The starting design is a 121-residue nanobody modelled against a pterin-binding domain-containing protein from Halobacteria. It sits across a short target loop and the neighbouring helices. All structures and outcomes described here are computed predictions, and none has been measured.

Target sequence: MNLKMAHEPNDADGLILNTLTEGRNSPQNLADKLDYSRQYVQNRLQLLNAAEFVENIGGGLYELTDKGRDEIGAPERDQLERVADALDEIEAAFERGDPEAARAALEQAQEAISDTNSND

Starting nanobody: QGQLVESGGGLVQPGGSLRLSCADAGDTFSKFAMAWYRQAPGKERELVARISKKGYIYYADFVKGRFTISRDNAKSTLYLQMNSLKPEDTAMYYCARIEGPFNSQNPYTYWGQGTRVTVSA

Target residues are always marked as such, and all others belong to the nanobody. In CDR2, R50 lies against target L15 and hydrogen-bonds to the backbone of target L34, while K53 meets target D35. Y56 reaches target T19, K33 and L34, and Y58 covers target L15 and N18. A33 in CDR1 also touches target D35, and framework Y37 hydrogen-bonds to target D11. In CDR3, P101 and P107 rest against target Y36 and Y40.

Each variant is made from, and compared with, the best design so far, called the template.

## Variant 1: K53H, Y56E, P101V

K53 touches target D35 and bonds to it through its own backbone. Y56 hydrogen-bonds to target T19 and leans on target K33 and L34, while P101 contacts target Y36, S37 and Y40. Replacing all three is predicted to diminish binding sharply. No reliable binding orientation emerges, and the loss cannot be assigned to one mutation.

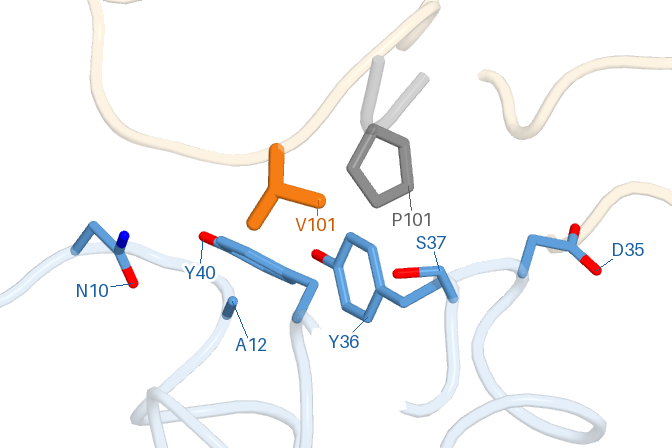
P101V on the earlier design's pose near target Y36, S37 and Y40, with the old side chain gray, the new one orange and target residues blue. Here and below, any dashes link polar atoms that lie close in one sampled model; some don't hold up in repeat predictions, and the text doesn't count them.

## Variant 2: F102P

F102, in CDR3, has no consistent contact with the target. Proline here brings a predicted gain, and this variant becomes the template. P102 only grazes target S37, and P101 loses its packing against target Y40, so the contacts do not explain the improvement. Proline restricts the backbone and may favor a useful loop shape.

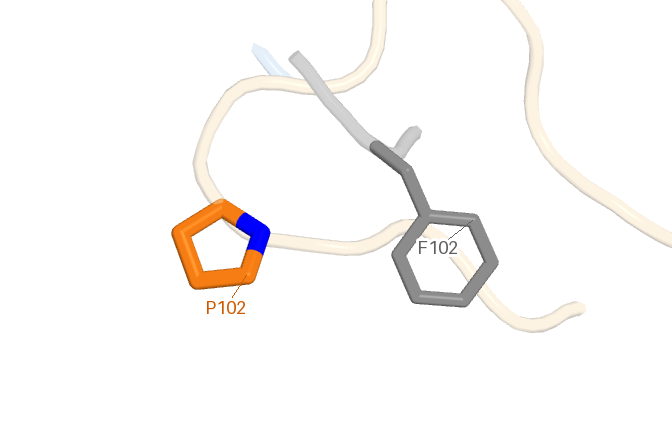
F102P, with no target residue close enough to draw.

## Variant 3: P107W

P107 in CDR3 lies against target Y36 and Y40. Tryptophan is expected to reduce affinity greatly. The nanobody can no longer be placed with confidence, perhaps because the large indole does not fit where the compact proline ring sits.

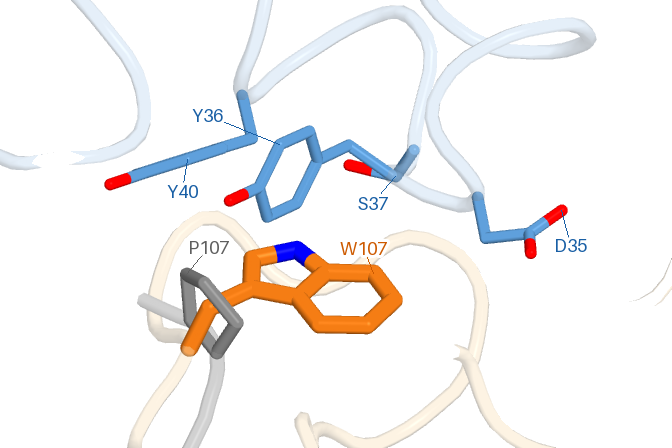
P107W beside target D35, Y36, S37 and Y40.

## Variant 4: S52W, Y56M, P107E

S52 in CDR2 brushes target K33 and D35. In this template Y56 hydrogen-bonds to target E22 and still covers target K33 and L34, while P107 meets target Y36 and Y40. The combination gives a large predicted loss, with no dependable model of the complex. Crowding at 52 or the removal of either ring could contribute.

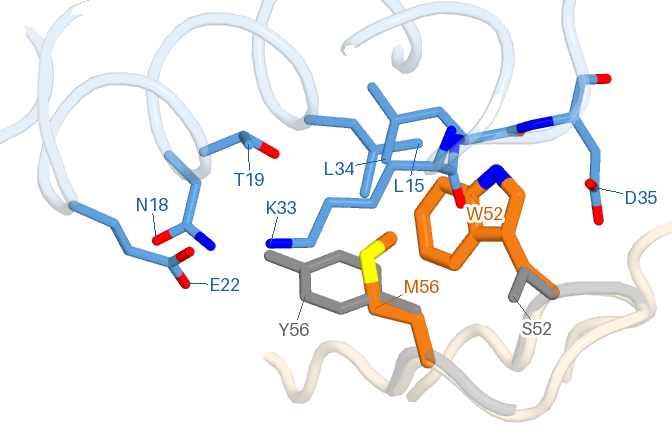
Y56M and S52W on the earlier design's pose, near target E22, K33, L34 and D35.

## Variant 5: P107E

The proline against target Y36 and Y40 now changes to glutamate alone. This is predicted to diminish binding. E107 keeps no stable contact with the target, suggesting that a flexible, charged side chain is a poor substitute for a small nonpolar ring beside these tyrosines.

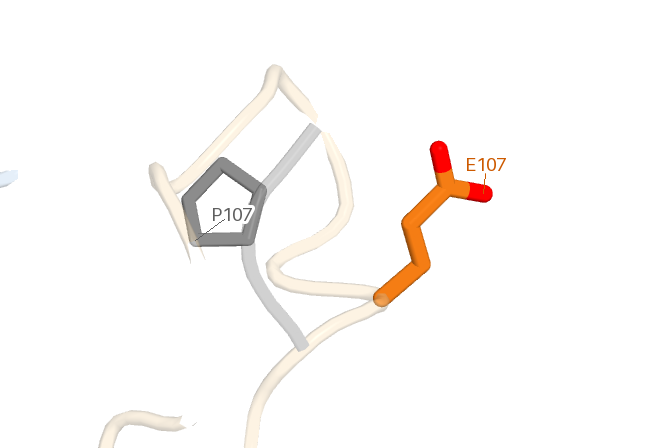
P107E, with no target residue within drawing range.

## Variant 6: Y56W, I98V, N106D

Y56 bonds to target E22 and rests on target K33 and L34. In CDR3, I98 lightly touches target Y36, and N106 skims target Y40. Together the mutations are expected to enhance affinity, and all three enter the template.

W56 gives up the hydrogen bond but adds target L15 to its packing, while V98 and D106 keep the same faint contacts. A broad indole plausibly suits the surface formed by two leucines and the hydrocarbon stem of a lysine, although this variant cannot separate the three effects.

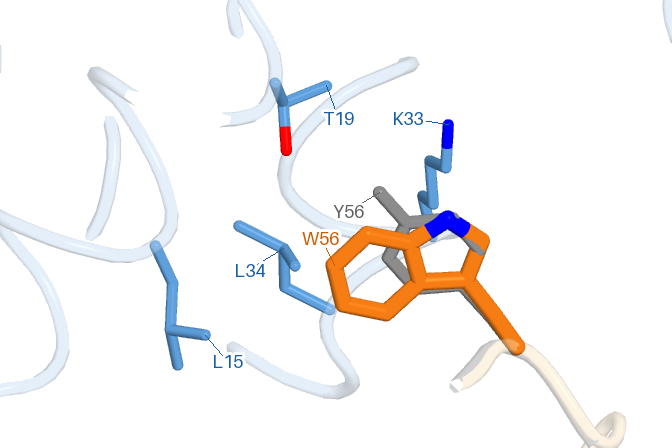
Y56W among target L15, T19, K33 and L34.

## Variant 7: W56G

W56 spans target L15, K33 and L34, and glycine removes its side chain entirely. The predicted loss is large. No convincing bound arrangement remains, which suggests that covering this patch helps anchor the nanobody.

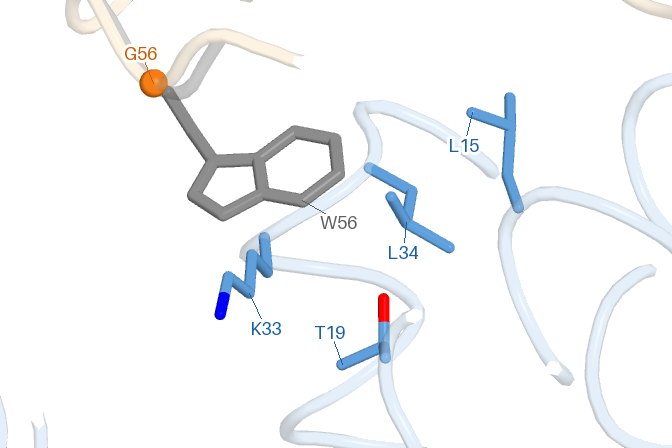
W56G on the earlier design's pose, near target L15, K33 and L34.

## Variant 8: W56M

Methionine puts a flexible nonpolar chain in place of the indole on target L15, K33 and L34. It is expected to reduce affinity severely, and the binding orientation becomes uncertain. Hydrophobicity alone seems insufficient here, and a flat, rigid ring probably matters.

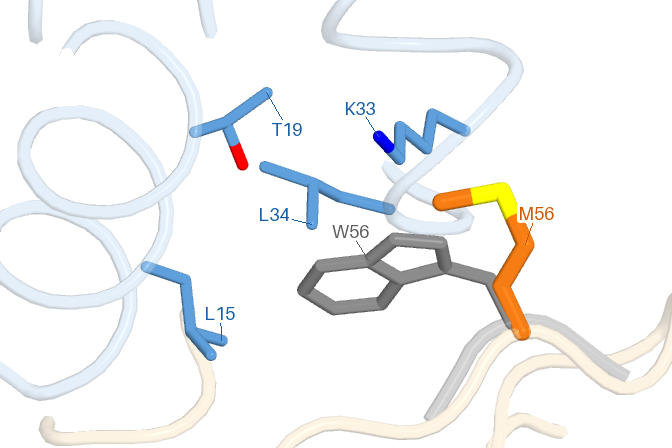
W56M on the earlier design's pose, beside target L15, K33 and L34.

## Variant 9: W56Q, P102S

W56 covers target L15, K33 and L34, whereas P102 just reaches target S37. Changing both is predicted to diminish binding. Q56 retains only target K33, and S102 still grazes target S37. Lost leucine packing or a looser CDR3 may be responsible. The contacts do not explain why this pair costs less than methionine at 56.

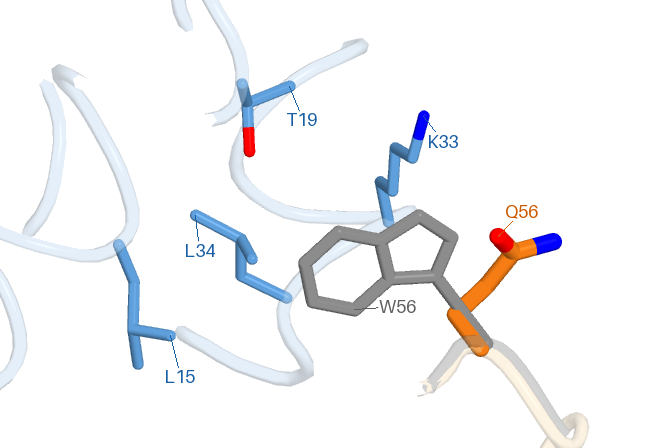
W56Q with target L15, T19, K33 and L34.

## Variant 10: S52G

S52 makes only glancing contact with target K33 and D35. Glycine produces a predicted loss. G52 keeps a faint touch on target D35, and framework L47 newly settles against target L15. These shifts offer no clear explanation, though glycine may leave CDR2 too mobile.

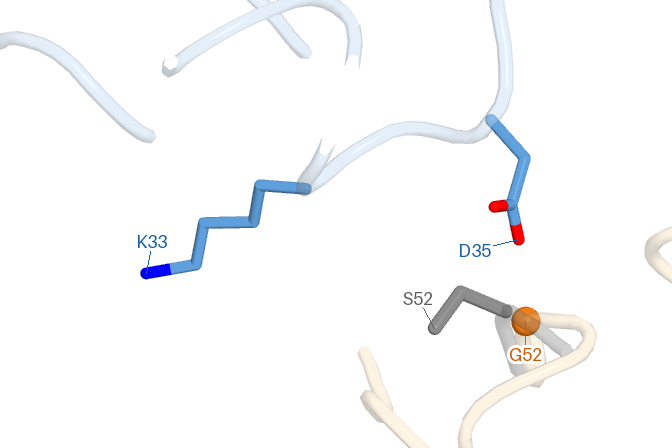
S52G next to target K33 and D35.

## Variant 11: Q105P, P107T

In CDR3, Q105 skims target Y40 and N43, and P107 sits against target Y36 and Y40. The double mutation is expected to reduce affinity. T107 still contacts both tyrosines, while P105 brushes only target Y40. With so little change in contacts, the cause may be a loop shape altered by adding one proline and removing another.

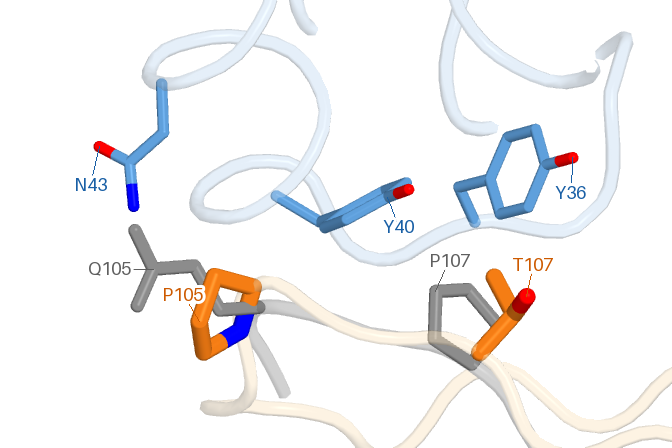
P107T and Q105P near target Y36, Y40 and N43.

## Variant 12: R50T, Y58R, S104A

R50 touches target L15 and bonds to the backbone of target L34. Y58 lies on target L15 and N18, and S104 in CDR3 grazes target S37 and Y40. A large predicted loss follows, leaving no trustworthy pose. The CDR2 mutations are the likelier causes because they replace more substantial contacts, but none of the three is isolated.

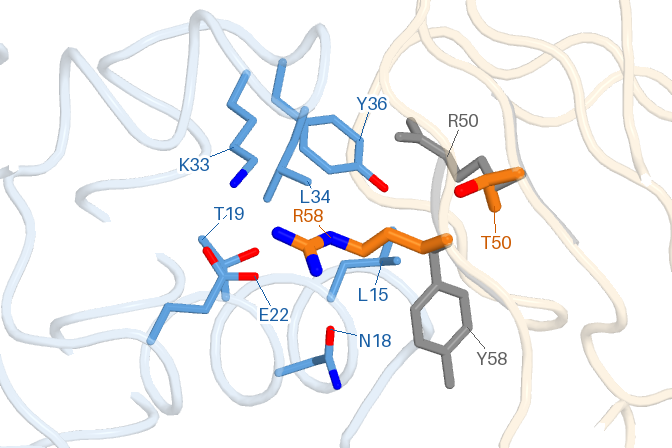
R50T and Y58R on the earlier design's pose, near target L15, N18 and L34.

## Variant 13: R50D, P102H, N103S

R50 links target L15 and the backbone of target L34. P102 lightly touches target S37, to which the backbone of N103 hydrogen-bonds in this template. These mutations are predicted to diminish binding strongly, and the complex is no longer well defined. Aspartate lacks arginine's reach and its side-chain hydrogen-bond donors, although the CDR3 changes may also contribute.

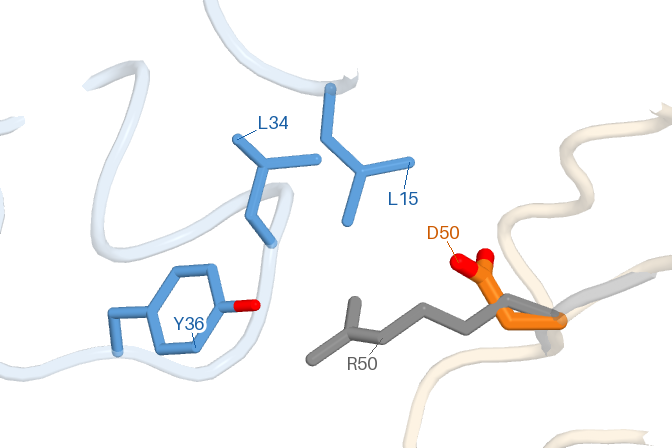
R50D on the earlier design's pose, near target L15, L34 and Y36.

## Variant 14: Y58K

The ring of Y58 in CDR2 rests on target L15 and N18. Lysine is expected to reduce affinity greatly, with no reliable placement of the nanobody. A slender, charged chain probably cannot cover this helical surface as an aromatic ring does.

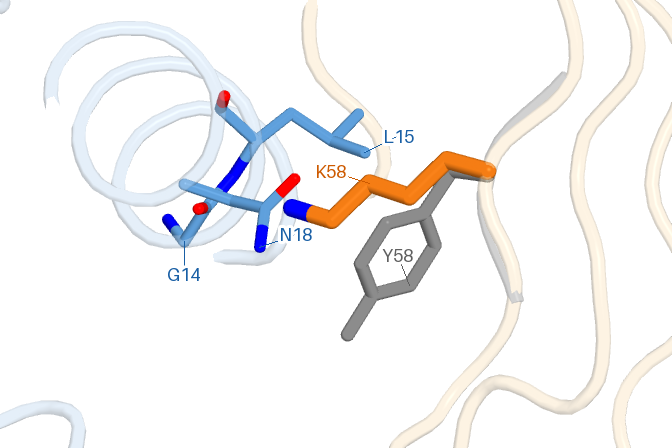
Y58K on the earlier design's pose, beside target G14, L15 and N18.

## Variant 15: A33Y, N103F, Q105V

A33 sits against target D35, the backbone of N103 bonds to target S37, and Q105 brushes target Y40 and N43. The result is a large predicted loss without a credible bound structure. Tyrosine may overfill the space at 33, or the new nonpolar side chains may disturb CDR3.

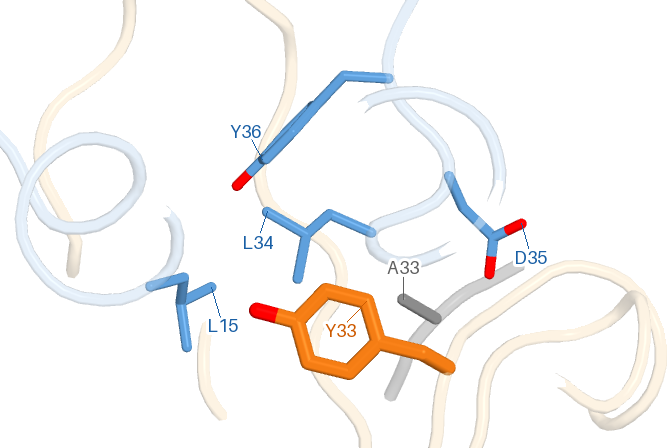
A33Y near target L15, L34, D35 and Y36.

## Variant 16: D106I

D106 in CDR3 makes marginal contact with target Y40. Isoleucine is predicted to diminish binding. It touches target Y40 just as lightly, so contacts do not account for the difference. This position, which holds asparagine or aspartate in the templates, may prefer a small polar residue.

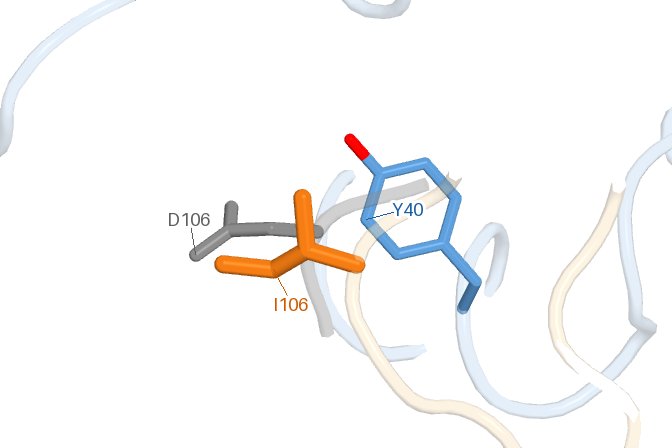
D106I beside target Y40.

## Variant 17: A33N, N103Y

A33 contacts target D35, and N103 forms a backbone hydrogen bond to target S37. Enlarging both is expected to reduce affinity sharply, and no orientation is modelled with confidence. As in variant 15, a larger residue at 33 accompanies an aromatic one at 103, so crowding at either site remains possible.

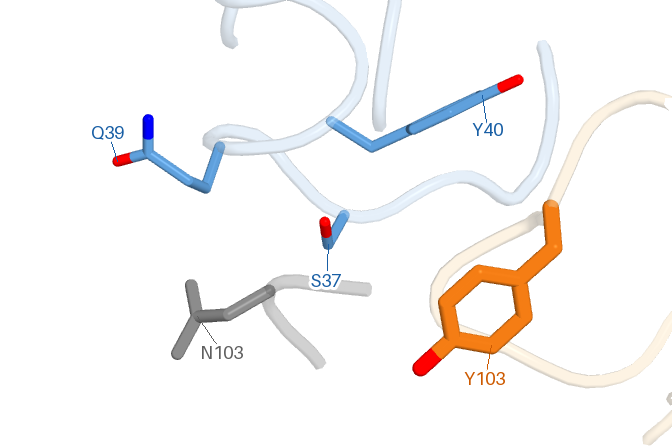
N103Y on the earlier design's pose, near target S37, Q39 and Y40.

## Variant 18: V98I, G100N

In CDR3, V98 grazes target Y36, and G100 has no persistent target contact. The pair is predicted to boost binding, and both mutations are kept.

I98, the starting residue at that position, still only brushes target Y36. N100 lies against target Y36 and S37 and hydrogen-bonds to the backbone of the latter. A short amide suits an accessible loop backbone, making N100 the likelier contributor, although it is not tested alone.

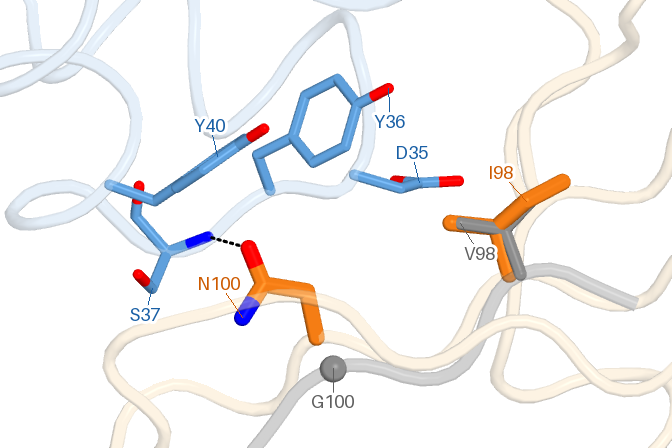
G100N and V98I with target D35, Y36, S37 and Y40.

## The resulting design

Variant 18 ranks best overall. It differs from the start by Y56W, G100N, F102P and N106D, which together give a large predicted gain in binding. Its interface is modelled with moderate confidence.

Final nanobody: QGQLVESGGGLVQPGGSLRLSCADAGDTFSKFAMAWYRQAPGKERELVARISKKGWIYYADFVKGRFTISRDNAKSTLYLQMNSLKPEDTAMYYCARIENPPNSQDPYTYWGQGTRVTVSA

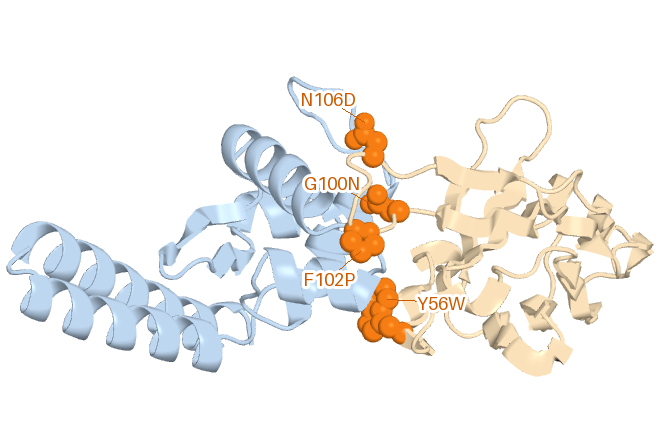
The whole final complex, with the target pale blue, the nanobody pale orange and side chains that differ from the start as orange spheres.

## What this target wants from a binder

The predictions favor aromatic cover from CDR2 around target L15, with tryptophan at 56 extending to target K33 and L34 and tyrosine at 58 extending to target N18. They also favor a long hydrogen-bond donor at 50, where arginine in the final design bonds to target Y36 and the backbone of target L34, although it is only replaced in combinations. A33 and K53 hold target D35, and Y37, which is never varied, bonds to target D11.

Around target Y36, S37 and Y40, the models favor compact CDR3 residues: proline at 107 against the tyrosines, proline at 102 probably for loop shape, and asparagine at 100, alongside I98, to meet the target backbone. The backbone of S104 also bonds to target S37.

The predictions argue against non-aromatic residues at 56, positive charge at 58, glycine at 52, isoleucine at 106, and bulky or acidic residues at 107. Enlarging 33 and 103 together is also disfavored. Even lightly contacting positions deserve care, probably because they shape the loops that present the main contacts.